# An antibody on the delta subunit of a bacterial 2-oxoglutarate ferredoxin oxidoreductase

## The target and the starting design

The target is the delta subunit of a bacterial 2-oxoglutarate ferredoxin oxidoreductase, or possibly one domain of it.

Target sequence: MAKVSILEKYCKSCGLCIDVCPKKLLEIGDKSNQKGYFTVICKDQDKCTGCALCGMVCPDVAIEVYK

The binder is an antibody Fv, a heavy-chain and a light-chain variable domain, which meets its target mainly through three loops per chain (H1 to H3 and L1 to L3).

Starting design: VH: QVQLVQSGAEVKKPGSSVKVSCKASGGSSSNLVISWVRQAPGQGLEWMGRILPSFGVANYAQKFQGRVTITADESTSTAYMELSSLRSEDTAVYYCASDDIRQHPKFLPLGIWGQGTMVTVSS VL: DIQMTQSPSSLSASVGDRVTITCRASQGIRNFLAWYQQKPGKAPKLLIYDASNLLTGVPSRFSGSGSGTDFTFTISSLQPEDIATYYCQQSYKRPLTFGGGTKVEIK

Here is the predicted structure of the unmutated complex.
């Protein structure tokens, strides 16, 4: 069972993780973190395959992937 | 400071393909996301797609899906845009543009631009 | 796709005038908007990102404001070197889309 976790305090809304997700599961969410960035959310955890491309691309190390 | 240098102008016949290069120099290219934007004579700007060179992942505007291929060669710090099945309305200046992913974290504004490559499609 | 409607398409003003350009998105784009300046024969130049943040080195007479669907770009005191076409661009959703441009001239 794969799971993607966004560490909201580190996310800076760059959207690169959205670009690389082969299942298109990530989007910019509606809530801001304390630094004013809209944070990324996963739309459907059940469809995540655990490929970790999103965690690998994130320049702020804001994404953890568990498989 | 990173600079984007593009290949020279091209004249092409309808139905053919064109491949424009965009070389990043003067700094690290591994943190760049390269977009391609075109501008027909006297017209506005049109985003075609972008590539994450370190990951080889490209995304395209639907209008160009199936005709455009964006690639990158990290060993030469060069991105390429190939447009096939050319028509006269593809006559435009083609720009590569980028930003450093660490400096502007939101959906990467285009802070660095190449000089442009004129592509003329005519019989 | 998100349509960006920019107005006016052109304007003519005197040196020292306050110039205002508007940009409207067909759906909400939060603050994911940039403004570019393009002089003839040159590539566009980024001036403002995140709707209101000036890029380092951009003169303070340039400013941006707005969120959601309605955005404004202002030159507080037009200078001769500001003759150019200005474009807004949303980066909220792919494809990234630009406004139609506003040509600014000195009368």
């Amino acid at each position: 069972m794969a799971k993607v976790s966004i560490l909201e305090k580190y996310c800076k809304s760059c959207g690169l993780c959205i670009d690389v997700c082969p299942k298109k599961l990530l989007e910019i969410g509606d809530k801001s973190n304390q630094k004013g960035y809209f944070t990324v959310i996963c739309k459907d955890q059940d469809k995540c395959t655990g490929c970790a491309l999103c965690g690998m691309v994130c320049p702020d190390v804001a994404i953890e992937v568990y498989k | 400071q990173v600079q984007l240098v593009q290949s020279g102008a091209e004249v092409k016949k309808p139905g053919s393909s064109v491949k424009v290069s965009c070389k990043a120099s003067g700094g690290s290219s591994s943190n760049l996301v390269i977009s391609w934007v075109r501008q027909a004579p006297g017209q506005g700007l049109e985003w075609m797609g972008r590539i994450l060179p370190s990951f080889g992942v490209a995304n395209y505007a639907q209008k160009f899906q199936g005709r455009v291929t964006i690639t990158a060669d990290e060993s030469t710090s060069t991105a390429y845009m190939e447009l096939s099945s050319l028509r006269s309305e593809d006559t435009a200046v083609y720009y590569c543009a980028s930003d450093d992913i660490r400096q502007h974290p939101k959906f990467l504004p285009l802070g660095i631009w190449g000089q442009g490559t004129m592509v003329t499609v005519s019989s | 796709d998100i349509q960006m409607t920019q107005s006016p398409s052109s304007l003519s003003a005197s040196v020292g005038d306050r110039v205002t350009i508007t940009c409207r998105a067909s759906q909400g784009i939060r603050n994911f908007l940039a403004w570019y300046q393009q002089k003839p024969g040159k590539a566009p130049k980024l001036l403002i990102y995140d709707a209101s943040n000036l890029l380092t080195g951009v003169p303070s007479r340039f400013s941006g404001s707005g969120s959601g669907t309605d955005f404004t770009f202002t030159i507080s005191s037009l200078q001769p070197e500001d003759i150019a076409t200005y474009y807004c661009q949303q980066s909220y959703k792919r494809p990234l889309t630009f406004g139609g441009g506003t040509k600014v001239e000195i009368k």

Residues are numbered sequentially along each chain as shown. All structures and binding outcomes here are computed, not measured.

The starting design has no reliably modelled position on the target, so its contacts cannot be read. It serves as the first working design, and each candidate is compared with the working design of its moment.

## Heavy-chain loops H3, H2 and H1

The first candidate carries heavy-chain F107W, in H3. It is predicted to be neutral, and the working design stays. The replacement trades one large aromatic side chain for a larger one. Neither version is placed confidently, so no contact explains the result.

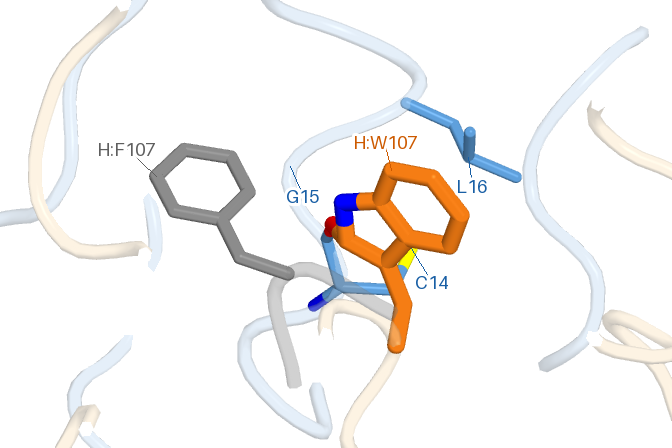
Close-up of heavy-chain F107W, with the old side chain in gray, the new one in orange and target residues Cys14, Gly15 and Leu16 in blue. Dashes in these pictures mark polar contacts in a single prediction; the description keeps to bonds found in a majority of the models.

Next comes heavy-chain L52W, in H2. The calculation neither favors nor disfavors it, and the working design is kept. Tryptophan offers far more aromatic surface than leucine, but the pose is again too uncertain to show whether the target uses it.

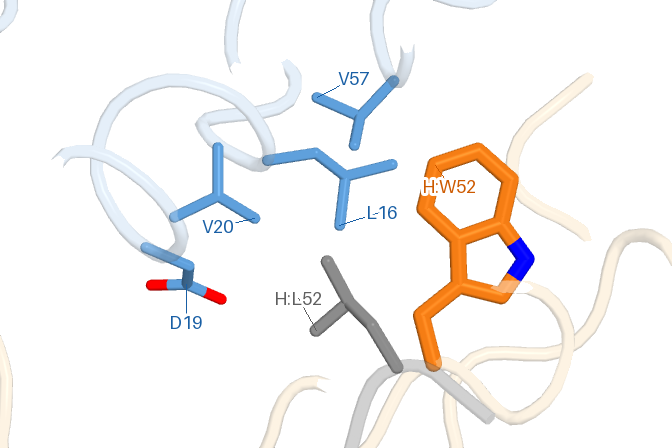
Close-up of heavy-chain L52W, with target residues Leu16, Asp19, Val20 and Val57.

Heavy-chain K106R, back in H3, is predicted to be tolerated without benefit, so nothing is carried forward. Arg106 rests against the target's Tyr37, while the old Lys106 has no readable contact to compare. Both side chains are positively charged, which may be why so little changes.

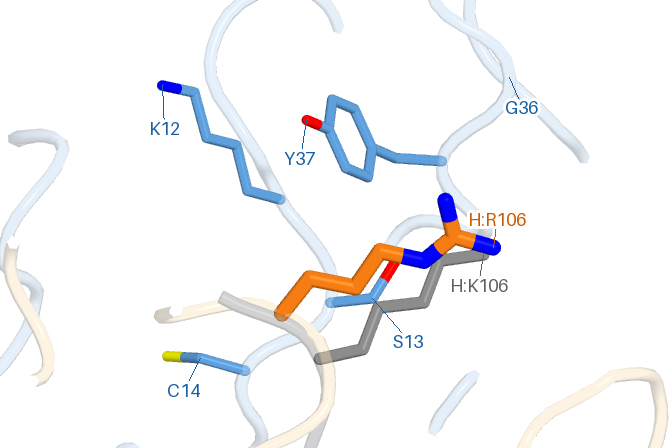
Close-up of heavy-chain K106R, with target residues Lys12, Ser13, Cys14, Gly36 and Tyr37.

A fourth candidate joins one H1 replacement to three in H3: heavy-chain V33Y/I101M/K106F/L108I. It is about as good a predicted binder as the working design, which remains in place. Tyr33 lies against the target's Leu16 and Asp19 and hydrogen-bonds to Asp19. Phe106 only grazes Cys14, and Met101 and Ile108 hold no steady contact. One well-engaged tyrosine may not be enough to lift the whole set.

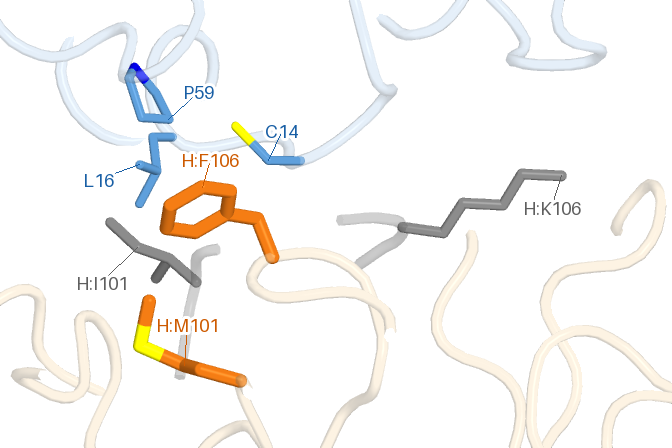
Close-up of heavy-chain K106F and I101M, with target residues Cys14, Leu16 and Pro59.

## Light-chain loops L3 and L1, with their heavy-chain neighbors

Light-chain R94T, in L3, gives a modelled interaction of unchanged strength, and the working design stands. The replacement removes a positive charge and shortens the side chain. With neither residue confidently placed, the contacts do not say why this costs nothing.

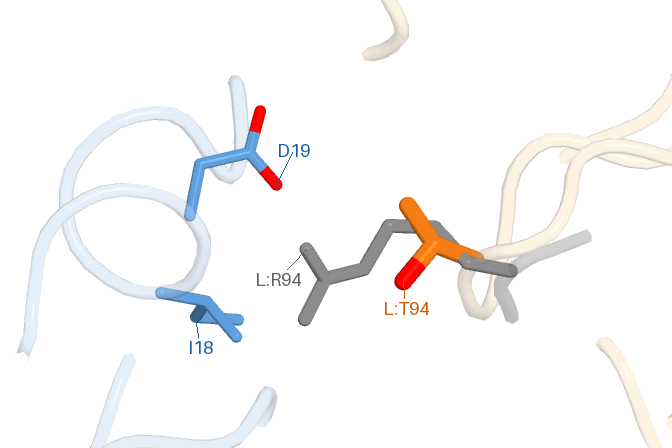
Close-up of light-chain R94T, with target residues Ile18 and Asp19.

The following candidate combines heavy-chain F55R (H2) and F107Y (H3) with light-chain R94E (L3). It is a poorer predicted binder and is set aside. The trio puts a positive charge in place of an aromatic ring, adds a hydroxyl to another ring and reverses a charge. No contact is readable before or after, so the loss belongs to the three together.

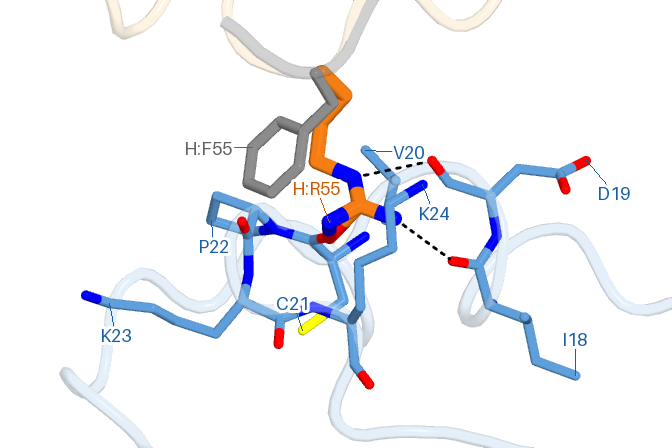
Close-up of heavy-chain F55R, with target residues Ile18, Asp19, Val20, Cys21, Pro22, Lys23 and Lys24.

Heavy-chain I101V/P105A, both in H3, are then tried with light-chain F32Y, in L1. Together they are predicted to be neutral, leaving the working design as it was. Two side chains shrink and one ring gains a hydroxyl. The pose remains unresolved, so these mild changes cannot be judged one by one.

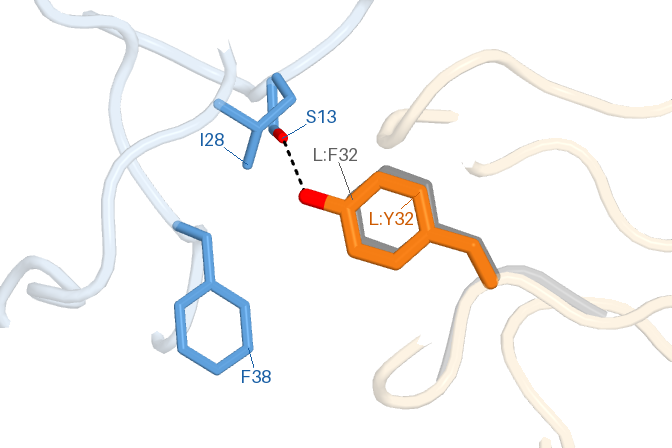
Close-up of light-chain F32Y, with target residues Ser13, Ile28 and Phe38.

## The tip of heavy-chain loop H3

Heavy-chain F107G revisits H3 and replaces a bulky ring with no side chain at all. The calculation favors it, and it becomes the new working design. The old Phe107 has no readable contact; Gly107 forms a backbone-to-backbone hydrogen bond with the target's Ser13. Without a side chain, the loop can probably come closer to the target here.

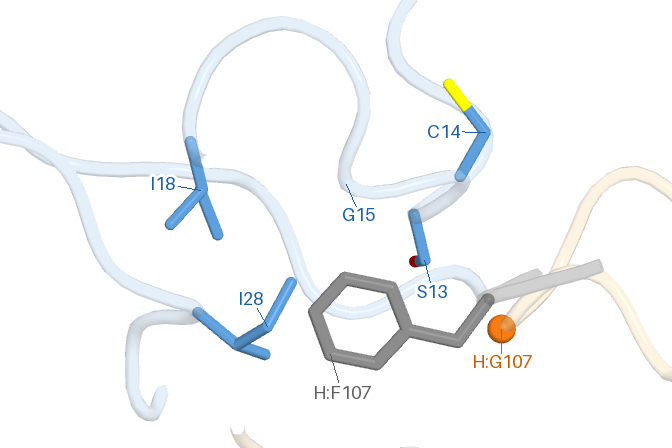
Close-up of heavy-chain F107G, with target residues Ser13, Cys14, Gly15, Ile18 and Ile28.

Two positions earlier, the next candidate carries heavy-chain P105I. The modelled interaction gets weaker, and Pro105 stays. Proline lies against the target's Lys12, whereas Ile105 makes only slight contact with Cys14. Heavy-chain His104 gains contact with Lys12 and a hydrogen bond to Asp60, and Lys106 gains one to the backbone of Gly36. In exchange, heavy-chain Phe55 loses Val20 and light-chain Phe32 loses Phe38. That lost hydrophobic packing may outweigh the new polar contacts.

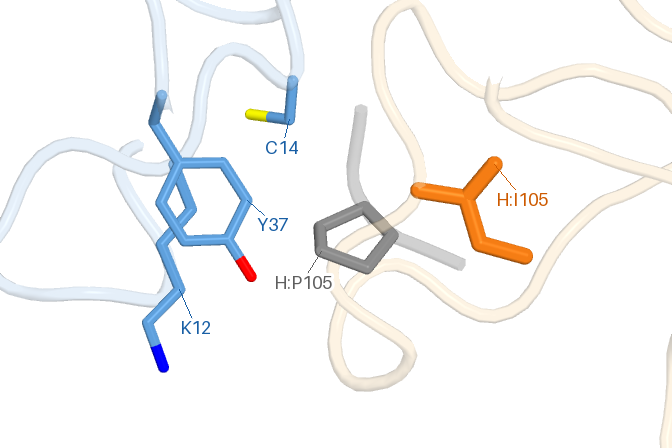
Close-up of heavy-chain P105I, with target residues Lys12, Cys14 and Tyr37.

Heavy-chain G107A adds a single methyl group to the working design's glycine. It is predicted to be deleterious, and Gly107 is retained. The backbone hydrogen bond to Ser13 can no longer be read, because the loop loses its confident placement. Even this small side chain may crowd the contact.

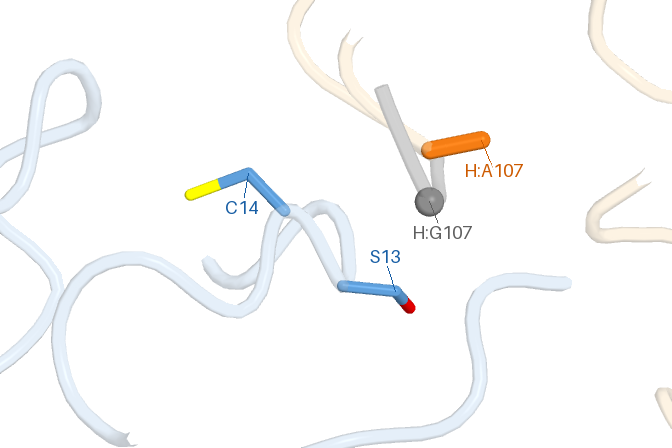
Close-up of heavy-chain G107A, with target residues Ser13 and Cys14.

## Light-chain loop L1 and the edge of H2

Light-chain R30K exchanges one positively charged side chain for another in L1. It is a better predicted binder and becomes the working design. Arg30 forms a salt bridge with the target's Asp30, hydrogen-bonds to the backbone of Gly29 and rests on Phe38. Lys30 gives up the Gly29 bond but keeps the salt bridge and the Phe38 contact, while light-chain Arg94 gains a hydrogen bond to the backbone of Asp19. The retained charge suits Asp30, though it does not explain why lysine outdoes arginine.

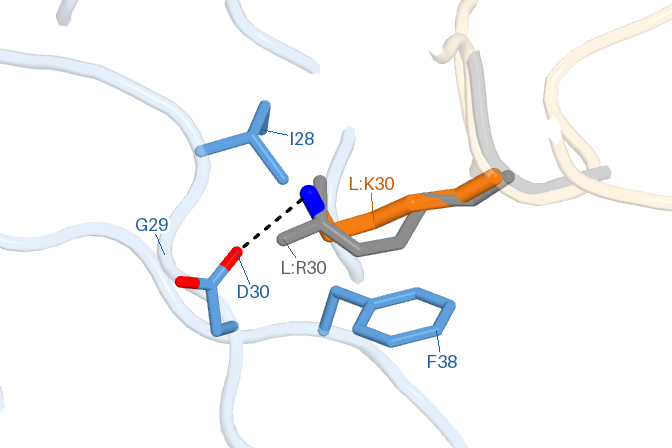
Close-up of light-chain R30K, with target residues Ile28, Gly29, Asp30 and Phe38.

In H2, heavy-chain V57T swaps a hydrophobic side chain for a more polar one of similar size. The change is predicted to be tolerated, but brings no gain, so Val57 remains. Valine touches the target's Val20, and threonine has no steady contact. That single contact probably contributes little.

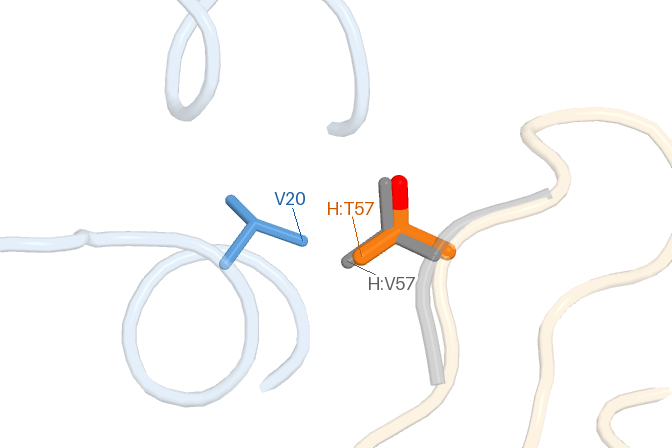
Close-up of heavy-chain V57T, with target residue Val20.

## Heavy-chain loops H1, H2 and H3 together

The next candidate carries heavy-chain N31R/L32Y/V33A in H1 and K106S in H3. The set is predicted to be advantageous, and all four replacements enter the working design. Asn31 has no steady contact, while Arg31 hydrogen-bonds to the backbone of the target's Met56 and lies against Pro59. Residue 32 is idle before and after. Ala33 keeps only a trace of Val33's contact with Leu16, and Ser106 keeps Tyr37 but loses Ser13. Elsewhere, heavy-chain Leu52 gains Asp19 and Ile101 gains Cys14, while heavy-chain Asn59 and light-chain Arg94 each lose a contact with Asp19. The longer, charged Arg31 may help by reaching a new part of the target, but no candidate tests it alone.

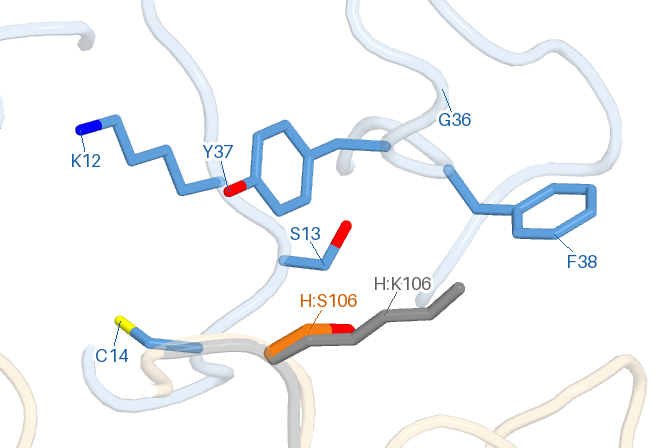
Close-up of heavy-chain K106S, with target residues Lys12, Ser13, Cys14, Gly36, Tyr37 and Phe38.

Heavy-chain L52T/F55V, in H2, are now paired with P105A, in H3. The modelled interaction gets stronger, and the trio is carried forward. Leu52 touches Leu16 and Asp19; Thr52 touches Val20 instead. Val55 keeps Phe55's contacts with Val20, Leu53 and Val57, losing only Met56. Ala105 gives up Lys12 and Tyr37 for a light touch on Cys14. Around them, Arg31 gains a hydrogen bond to the backbone of Pro59, and His104 gains contact with Lys12 and a hydrogen bond from its own backbone to Tyr37. Ile101 loses Cys14, and Ser106 loses Tyr37. Smaller side chains may simply fit better here, but the credit is shared.

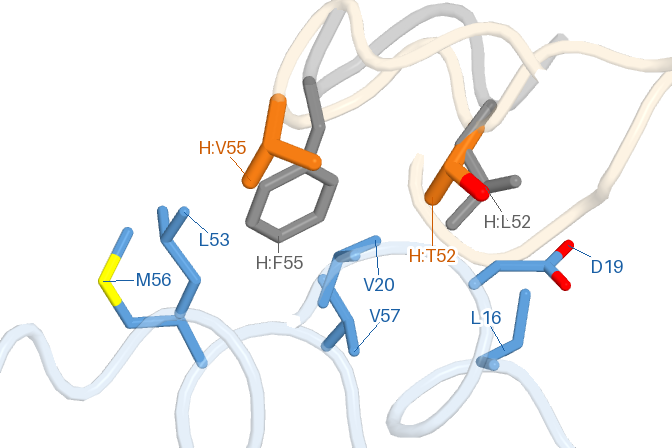
Close-up of heavy-chain F55V and L52T, with target residues Leu16, Asp19, Val20, Leu53, Met56 and Val57.

Heavy-chain T52V restores a fully hydrophobic side chain in H2. The calculation rates it level with the working design, so Thr52 stays. Val52 keeps Val20 and adds Leu16 and Val57, and heavy-chain Tyr32 also reaches Leu16. Arg31, however, loses both its contacts with Pro59. The gains and losses plausibly cancel.

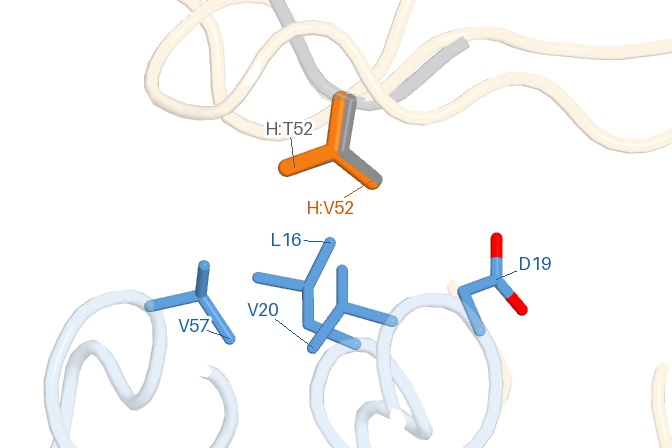
Close-up of heavy-chain T52V, with target residues Leu16, Asp19, Val20 and Val57.

Heavy-chain A105V enlarges the small side chain in H3. It is predicted to be neutral, and Ala105 is kept. Val105 makes only light contact with Lys12 and Cys14. His104 moves from Lys12 and Tyr37 to Pro59, Ser106 gains a backbone-to-backbone hydrogen bond with Lys12, and Arg31 loses its bond to Pro59. Here too, contacts seem to be traded rather than added.

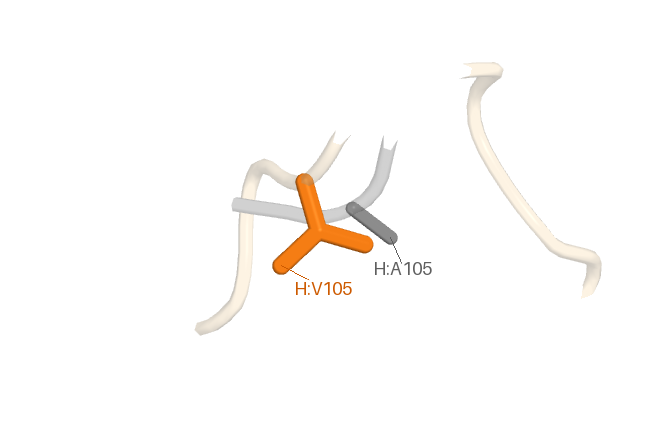
Close-up of heavy-chain A105V, where no target residue lies close enough to be drawn.

## The whole interface

The best design overall is the one that gained L52T/F55V/P105A. It is a far better predicted binder than the starting design, and its modelled interface is confident.

Final design: VH: QVQLVQSGAEVKKPGSSVKVSCKASGGSSSRYAISWVRQAPGQGLEWMGRITPSVGVANYAQKFQGRVTITADESTSTAYMELSSLRSEDTAVYYCASDDIRQHASGLPLGIWGQGTMVTVSS VL: DIQMTQSPSSLSASVGDRVTITCRASQGIKNFLAWYQQKPGKAPKLLIYDASNLLTGVPSRFSGSGSGTDFTFTISSLQPEDIATYYCQQSYKRPLTFGGGTKVEIK

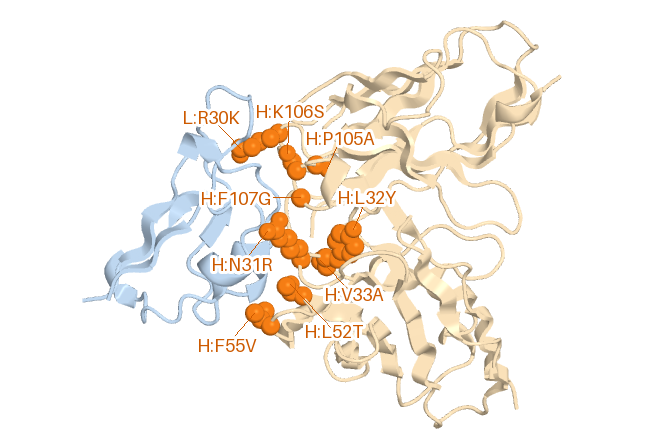
The whole final complex, with the target in pale blue, the binder in pale orange and the side chains that differ from the starting design as orange spheres.

## What this target wants from a binder

The predictions favor a binder that matches a mixed surface, part hydrophobic and part acidic.

Heavy-chain position 107 gives the clearest lesson: it wants glycine, which bonds through its backbone to Ser13. Phenylalanine and even alanine are predicted to be worse.

The acidic residues call for positive charge. Light-chain Lys30 pairs with Asp30, and arginine there is a weaker choice though it makes the same salt bridge. Heavy-chain Arg50 and light-chain Arg94 pair with Asp19. Position 50 is never varied. At 94, threonine is neutral in the unresolved starting design, and glutamate appears only in a losing trio, so avoiding negative charge there is sensible but unproven.

The hydrophobic patch of Val20, Leu53 and Val57 suits a modest hydrophobic side chain at heavy-chain 55, where valine belongs to a winning trio. Light-chain Phe32 and Tyr92 cover Ile28, and heavy-chain Leu108 covers Cys14 and Leu16. Heavy-chain Arg31 reaches Pro59, a promising contact not tested alone.

Heavy-chain 52 and 57 look tolerant. At 105, alanine and valine are rated alike, while isoleucine in place of proline is best avoided.